A nanobody against a plant P-loop hydrolase

A tryptophan on a β-strand was the most distinctive residue of this site, lying near a glycine-rich loop and a helix with exposed hydrophobic side chains. The target was a P-loop containing nucleoside triphosphate hydrolase from Asteroideae, and the binder was a 119-residue nanobody, numbered sequentially rather than by an antibody scheme. All structures and binding effects here were predicted by computation, and none was measured.

Target sequence: MIGIWGMGGGGKTTLARAVYVHISTYFDCKSFIENVSEASKKFGLKELQEQVLSDVLYDENIYVKSVSDGKNLMKKILPSRKVLVVLDDVDDIEQLEALAGGPNWFTPGSKIIITTRDTHVLVAHHVKFIYNIN

Starting binder: EVQLVESGGGLVQPGGSLRLSCAASGRTSDILFIGWFRQAPGQEREFVALIFWSDGVTDYSDSAKGRFTISRDNAKNTVYLQMNSLKPEDTGVYFCAALEDGPDWEAYWGQGTQVTVSS

At the start, binder Leu32, Phe33, Phe52 and Asp59 lay along the target helix running through Leu15, Ala18, Val19, His22 and Ile23. Framework Phe47 made a backbone hydrogen bond with target Gly10, and CDR3 Trp105 rested against target Trp5, Ile23, Lys111 and Ile113. Each variant was built on and compared with the best design so far, called the template. Swaps always refer to the binder.

When Leu32Pro, Asp59Met and Pro103Ser went into the binder, predicted affinity fell steeply. No reliable pose emerged. Leu32 had covered target Ile23 and the Pro103 backbone had bonded to target Lys111, so moving prolines may have disturbed both loops, though no swap could be singled out.

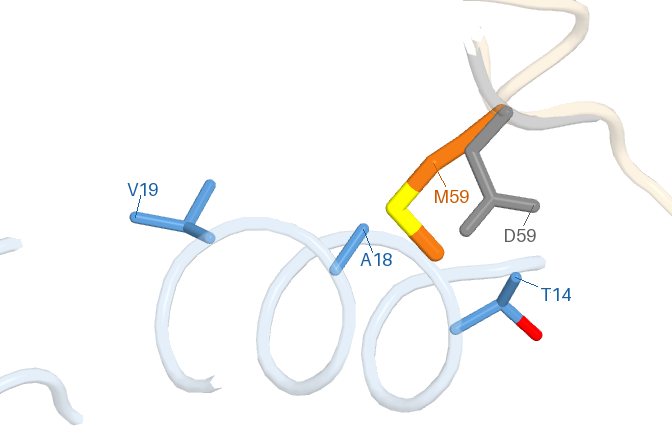
Asp59Met laid onto the template's pose near target Thr14, Ala18 and Val19, with the old side chain gray, the new one orange and the target blue. Here and below, any dashes link polar atoms that lie close in one sampled model; only those that persist from model to model count as bonds in the text.

Variant Asp104Phe, assessed against the target, gave a loss in predicted affinity. The CDR3 aspartate had leaned on target Met1, whereas the ring only grazed target Lys111, apparently finding little surface to bury.

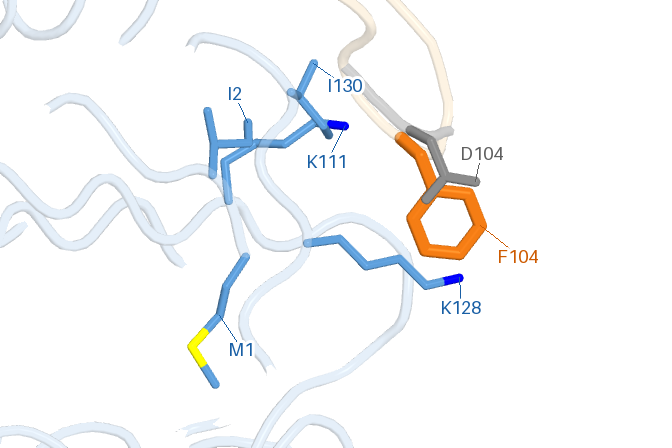
Asp104Phe near target Met1, Ile2 and Lys111.

The Asp59Val variant was predicted to engage the target more strongly than the template did, and replaced it. Both side chains, at the edge of CDR2, packed against target Ala18. Valine probably suited that methyl group better than a carboxylate, which is costly to strip of water.

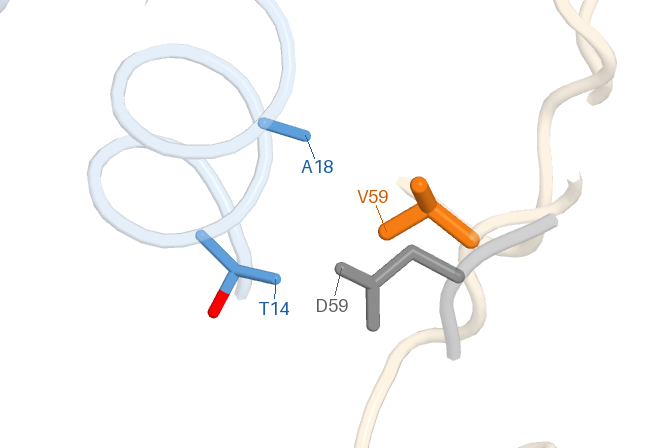
Asp59Val near target Thr14 and Ala18.

With Ser54Asp, Asp104Phe and Trp105Phe put in, predicted affinity rose, and all three were carried forward. Ser54 had only brushed target His22; Asp54 hydrogen-bonded to it as binder Asp55 let go. Phe105 packed against target Trp5, Ile23, Lys111 and Ile113, trading the tryptophan's Val19 contact for Trp5. Phe104, unhelpful alone earlier, now covered target Met1 and Ile2, and binder Asp101 gained a salt bridge with Lys111. The credit could not be divided.

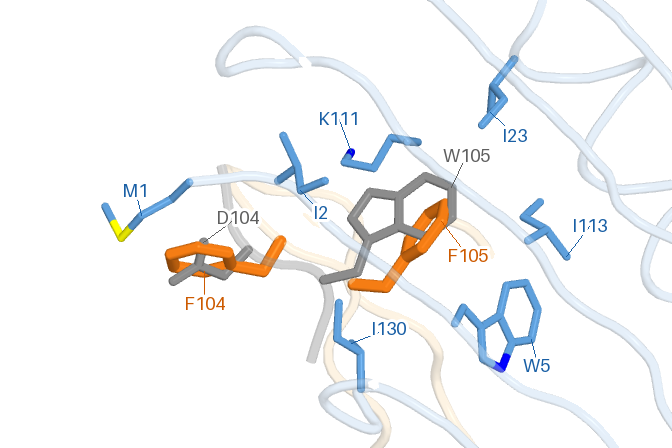
Trp105Phe and Asp104Phe near target Met1, Ile2, Trp5, Ile23, Lys111 and Ile113.

Variant Phe33Ile, Leu50Val and Leu99Ile showed a loss in computed affinity. Phe33 in CDR1 had spanned target Leu15 and Val19, while isoleucine scarcely reached Leu15 and Trp5. Val50 picked up target Leu15, and Ile99 target Trp5 and Tyr131, but these contacts may not have made up for the missing ring.

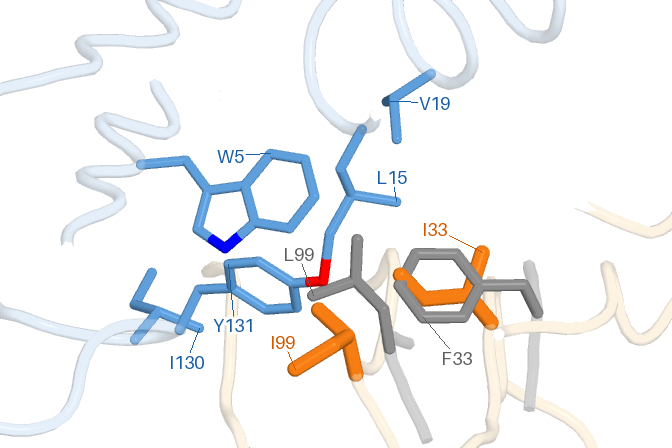
Phe33Ile and Leu99Ile near target Trp5, Leu15, Val19 and Tyr131.

The Phe105Leu variant was modelled as binding less strongly than the template. Leucine kept target Lys111 and Ile113 and added Ile130, but lost Trp5 and Ile23. A broad, flat ring seemed to fill this hydrophobic patch better.

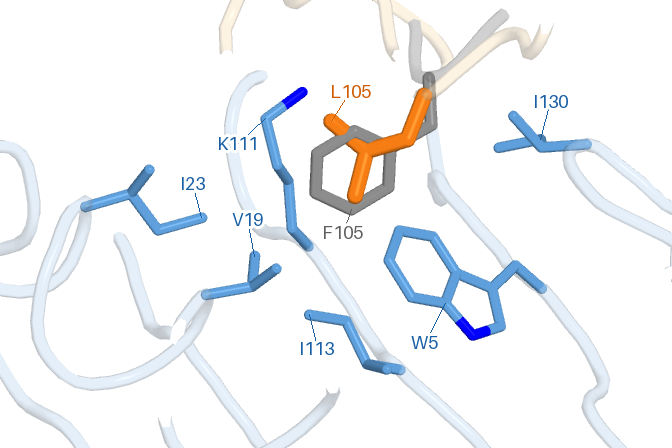
Phe105Leu near target Trp5, Ile23, Lys111, Ile113 and Ile130.

Putting in Asp54Ser, Val59Asp and Ala107Glu lowered predicted affinity sharply. The pose shifted, Asp55 took back the bond to target His22, and a charge again faced target Ala18, undoing an earlier gain. Ala107 in CDR3 had just grazed target Ile130; Glu107 hydrogen-bonded to target Trp5, but its own effect could not be separated.

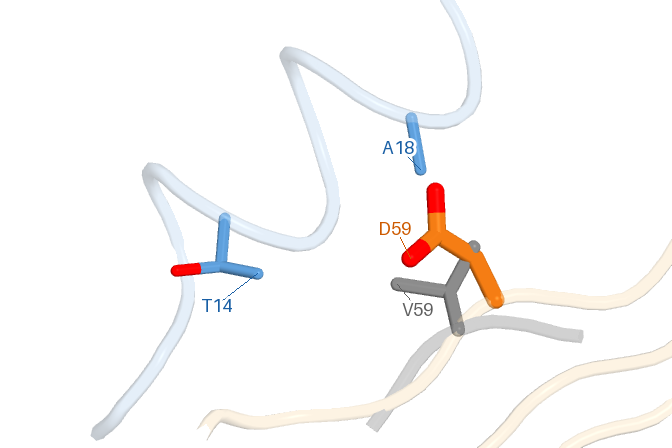
Val59Asp near target Thr14 and Ala18.

Variant Phe105Tyr, Glu106Tyr and Ala107Gln brought a large loss in predicted affinity. In a shifted pose, Tyr105 retained only target Lys111, perhaps because its hydroxyl fitted poorly among hydrophobic neighbours. Gln107 lay against target Trp5, position 106 still had no lasting contact, and the Asp101 salt bridge broke.

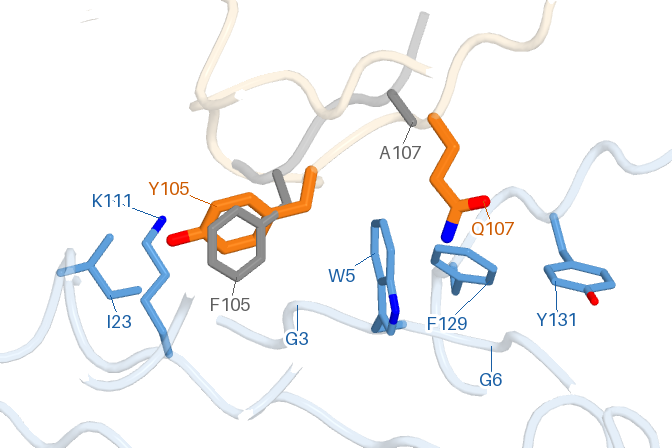
Phe105Tyr and Ala107Gln near target Trp5, Ile23 and Lys111.

The Leu99Lys variant was expected to bind far less strongly than the template. This CDR3 leucine had made no consistent target contact. Lysine reached target Trp5, but binder Leu32 lost target Ile23 and binder Phe37 lost target Tyr131. The likely cost was a charge brought into a largely hydrophobic interface.

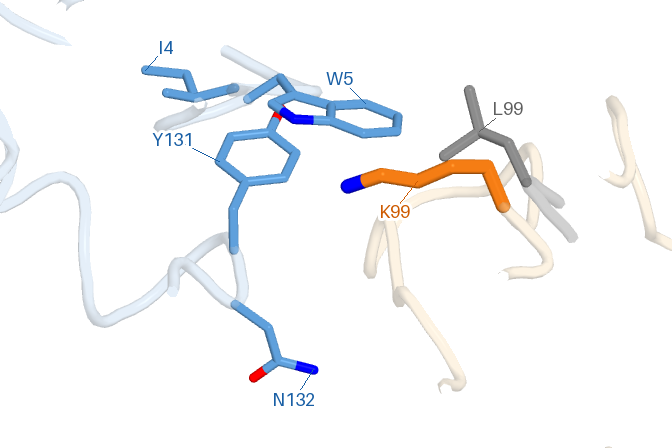
Leu99Lys near target Ile4, Trp5 and Tyr131.

When Phe33Tyr, Asp55Thr and Phe105Val were introduced, predicted affinity dropped a long way. The complex could not be placed with confidence. Valine was plausibly too short to span target Trp5 and Ile23, and Tyr33 added a hydroxyl where Phe33 had met target Leu15 and Val19.

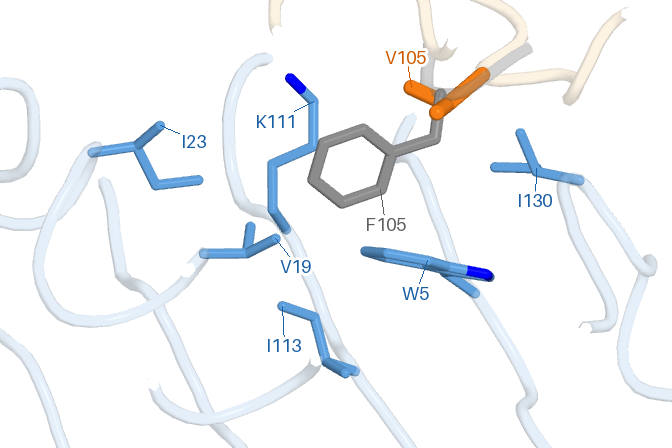
Phe105Val laid onto the template's pose near target Trp5, Ile23, Lys111 and Ile113.

Variant Asp54Gly, Asp101Leu and Phe104Glu gave a loss in modelled affinity. Glycine gave up the hydrogen bond to target His22. Leu101 exchanged the salt bridge for packing against target Ile23 and Lys111, and Glu104 touched target Met1 and Phe129 but left Ile2. Any of these could have contributed.

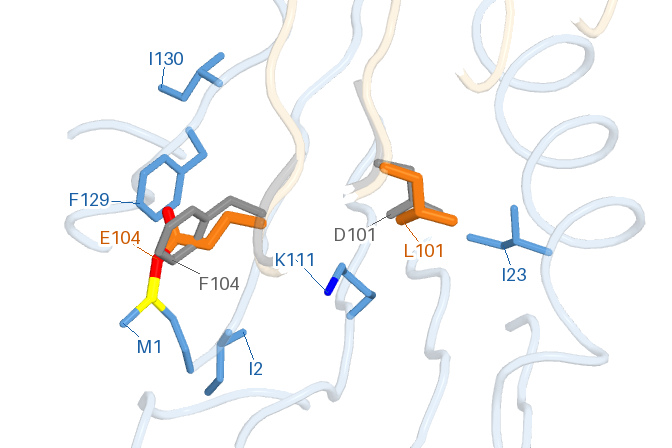
Phe104Glu and Asp101Leu near target Met1, Ile23, Lys111 and Phe129.

The Asp55His variant was predicted to engage the target much more weakly than the template did. Both CDR2 side chains only skimmed target His22, so the contacts did not explain the drop.

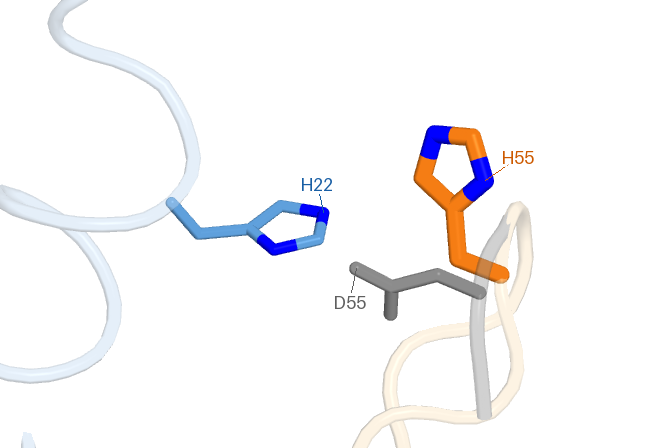
Asp55His near target His22.

With Leu32Val, Phe33Leu and Pro103Ala in the binder, computed affinity fell heavily. Val32 lost target Val19 and Ile23, Leu33 kept only target Leu15, and Ala103 remained marginal at target Lys111. The pose moved and the Phe47 bond to target Gly10 disappeared. The smaller CDR1 side chains seemed unable to span the helix.

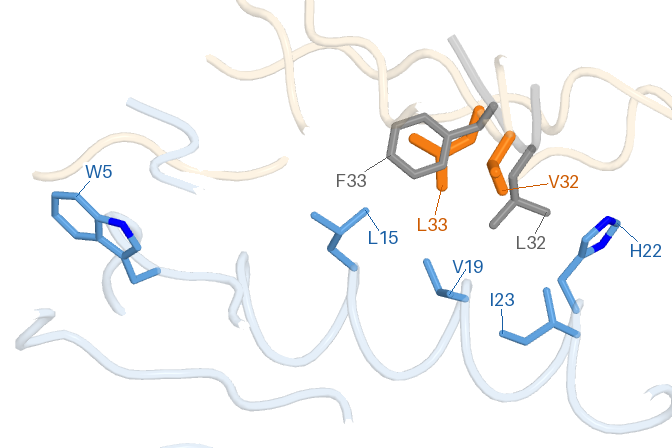
Phe33Leu and Leu32Val near target Leu15, Val19 and Ile23.

Variant Phe52Asp, Phe105Leu and Ala107Ser showed a large loss in predicted affinity, with no dependable pose. A charge replaced the CDR2 ring that had covered target Ala18 and His22, probably compounding a swap at 105 that had already fared poorly alone.

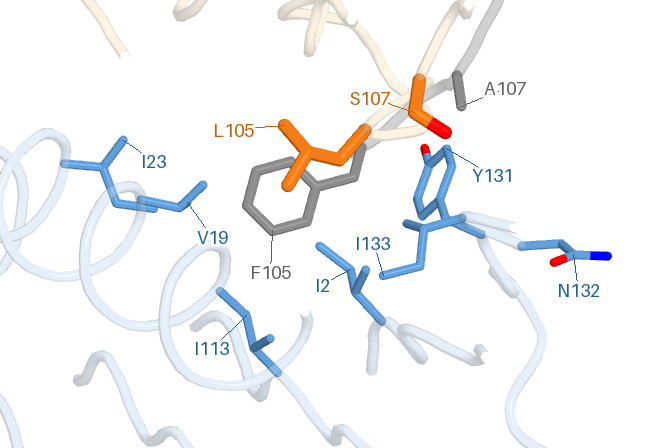
Phe105Leu and Ala107Ser near target Ile23, Ile113 and Tyr131.

The Phe52Ser, Val59Gln and Phe104Ile variant was modelled as binding far less strongly than the template. Its placement was uncertain. Both residues that had packed on target Ala18 became polar, which may have stripped the helix of its hydrophobic cover, and the ring over target Met1 was removed too.

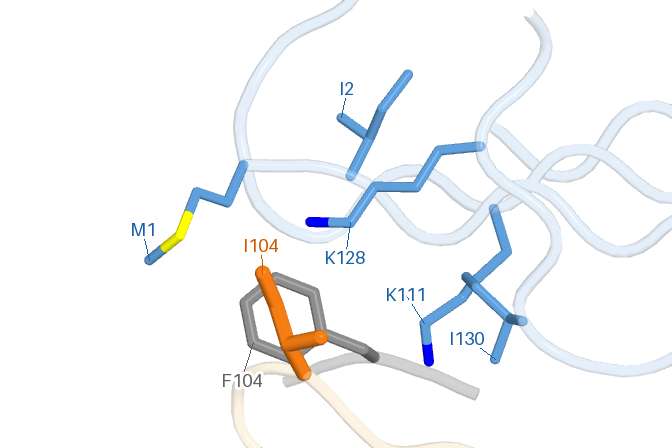
Phe104Ile laid onto the template's pose near target Met1 and Ile2.

Putting in Phe33Trp, Leu50Asp and Phe105Leu cut predicted affinity severely. No convincing complex formed. Beyond the ring lost at 105, tryptophan may have crowded target Leu15 and Val19, while Asp50 put a charge where leucine had brushed Leu15.

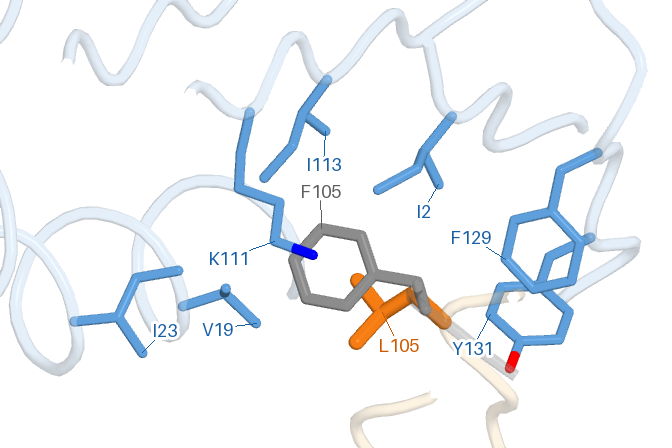
Phe105Leu near target Val19, Ile23, Lys111 and Ile113.

Variant Asp101Val, Gly102Phe and Ala107Glu gave a gain in predicted affinity and became the template. Val101 replaced the salt bridge to target Lys111 with packing and a backbone hydrogen bond. Gly102 had offered only a backbone bond to that lysine, whereas Phe102 packed against it and reached target Tyr26 and Phe27. Glu107 again bonded to target Trp5. Binder Phe105 gained target Gly3 and Ile4 but lost Ile23, and two framework contacts with target Tyr131 lapsed. The new aromatic packing was a plausible benefit, although no swap was tested alone.

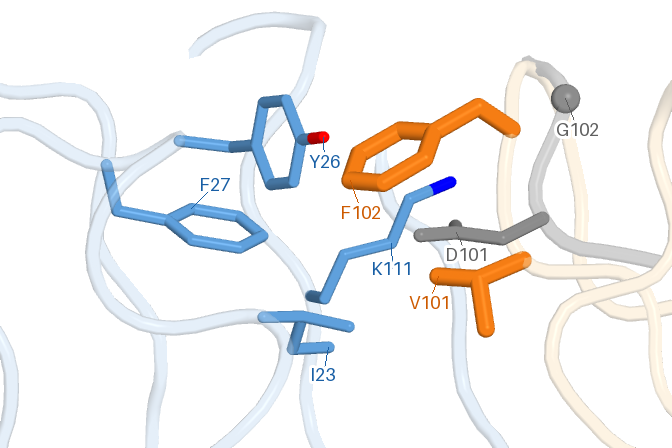
Gly102Phe and Asp101Val near target Tyr26, Phe27 and Lys111.

That variant was the best overall, with a confidently modelled interface and predicted binding far stronger than at the start. It carried Ser54Asp, Asp59Val, Asp101Val, Gly102Phe, Asp104Phe, Trp105Phe and Ala107Glu.

Final binder: EVQLVESGGGLVQPGGSLRLSCAASGRTSDILFIGWFRQAPGQEREFVALIFWDDGVTVYSDSAKGRFTISRDNAKNTVYLQMNSLKPEDTGVYFCAALEVFPFFEEYWGQGTQVTVSS

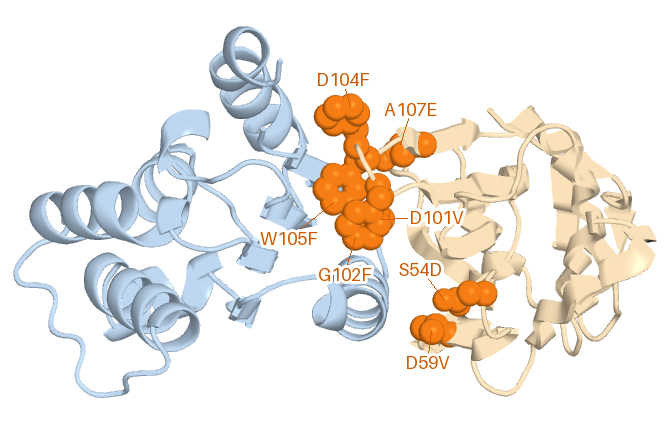
The final complex, with the target pale blue, the binder pale orange and the side chains that differ from the start as orange spheres.

The predictions favored hydrophobic cover along the target helix: binder Leu32 and Phe33 over Leu15, Val19 and Ile23, Phe52 over Ala18 and His22, and a small nonpolar Val59 against Ala18. In CDR3 they favored Phe105 between target Trp5, Lys111 and Ile113. Less certainly, because these arrived in groups, they favored Val101, Phe102 and Phe104 toward target Lys111, Tyr26, Phe27 and Met1, with carboxylates at 54 and 107 accepting hydrogen bonds from target His22 and Trp5. The backbone bond from binder Phe47 to target Gly10 persisted in the best design. Single swaps argued against aspartate at 59, lysine at 99, histidine at 55 and leucine at 105, and grouped swaps cautioned against shrinking the side chains at 32, 33 and 52 or making them polar.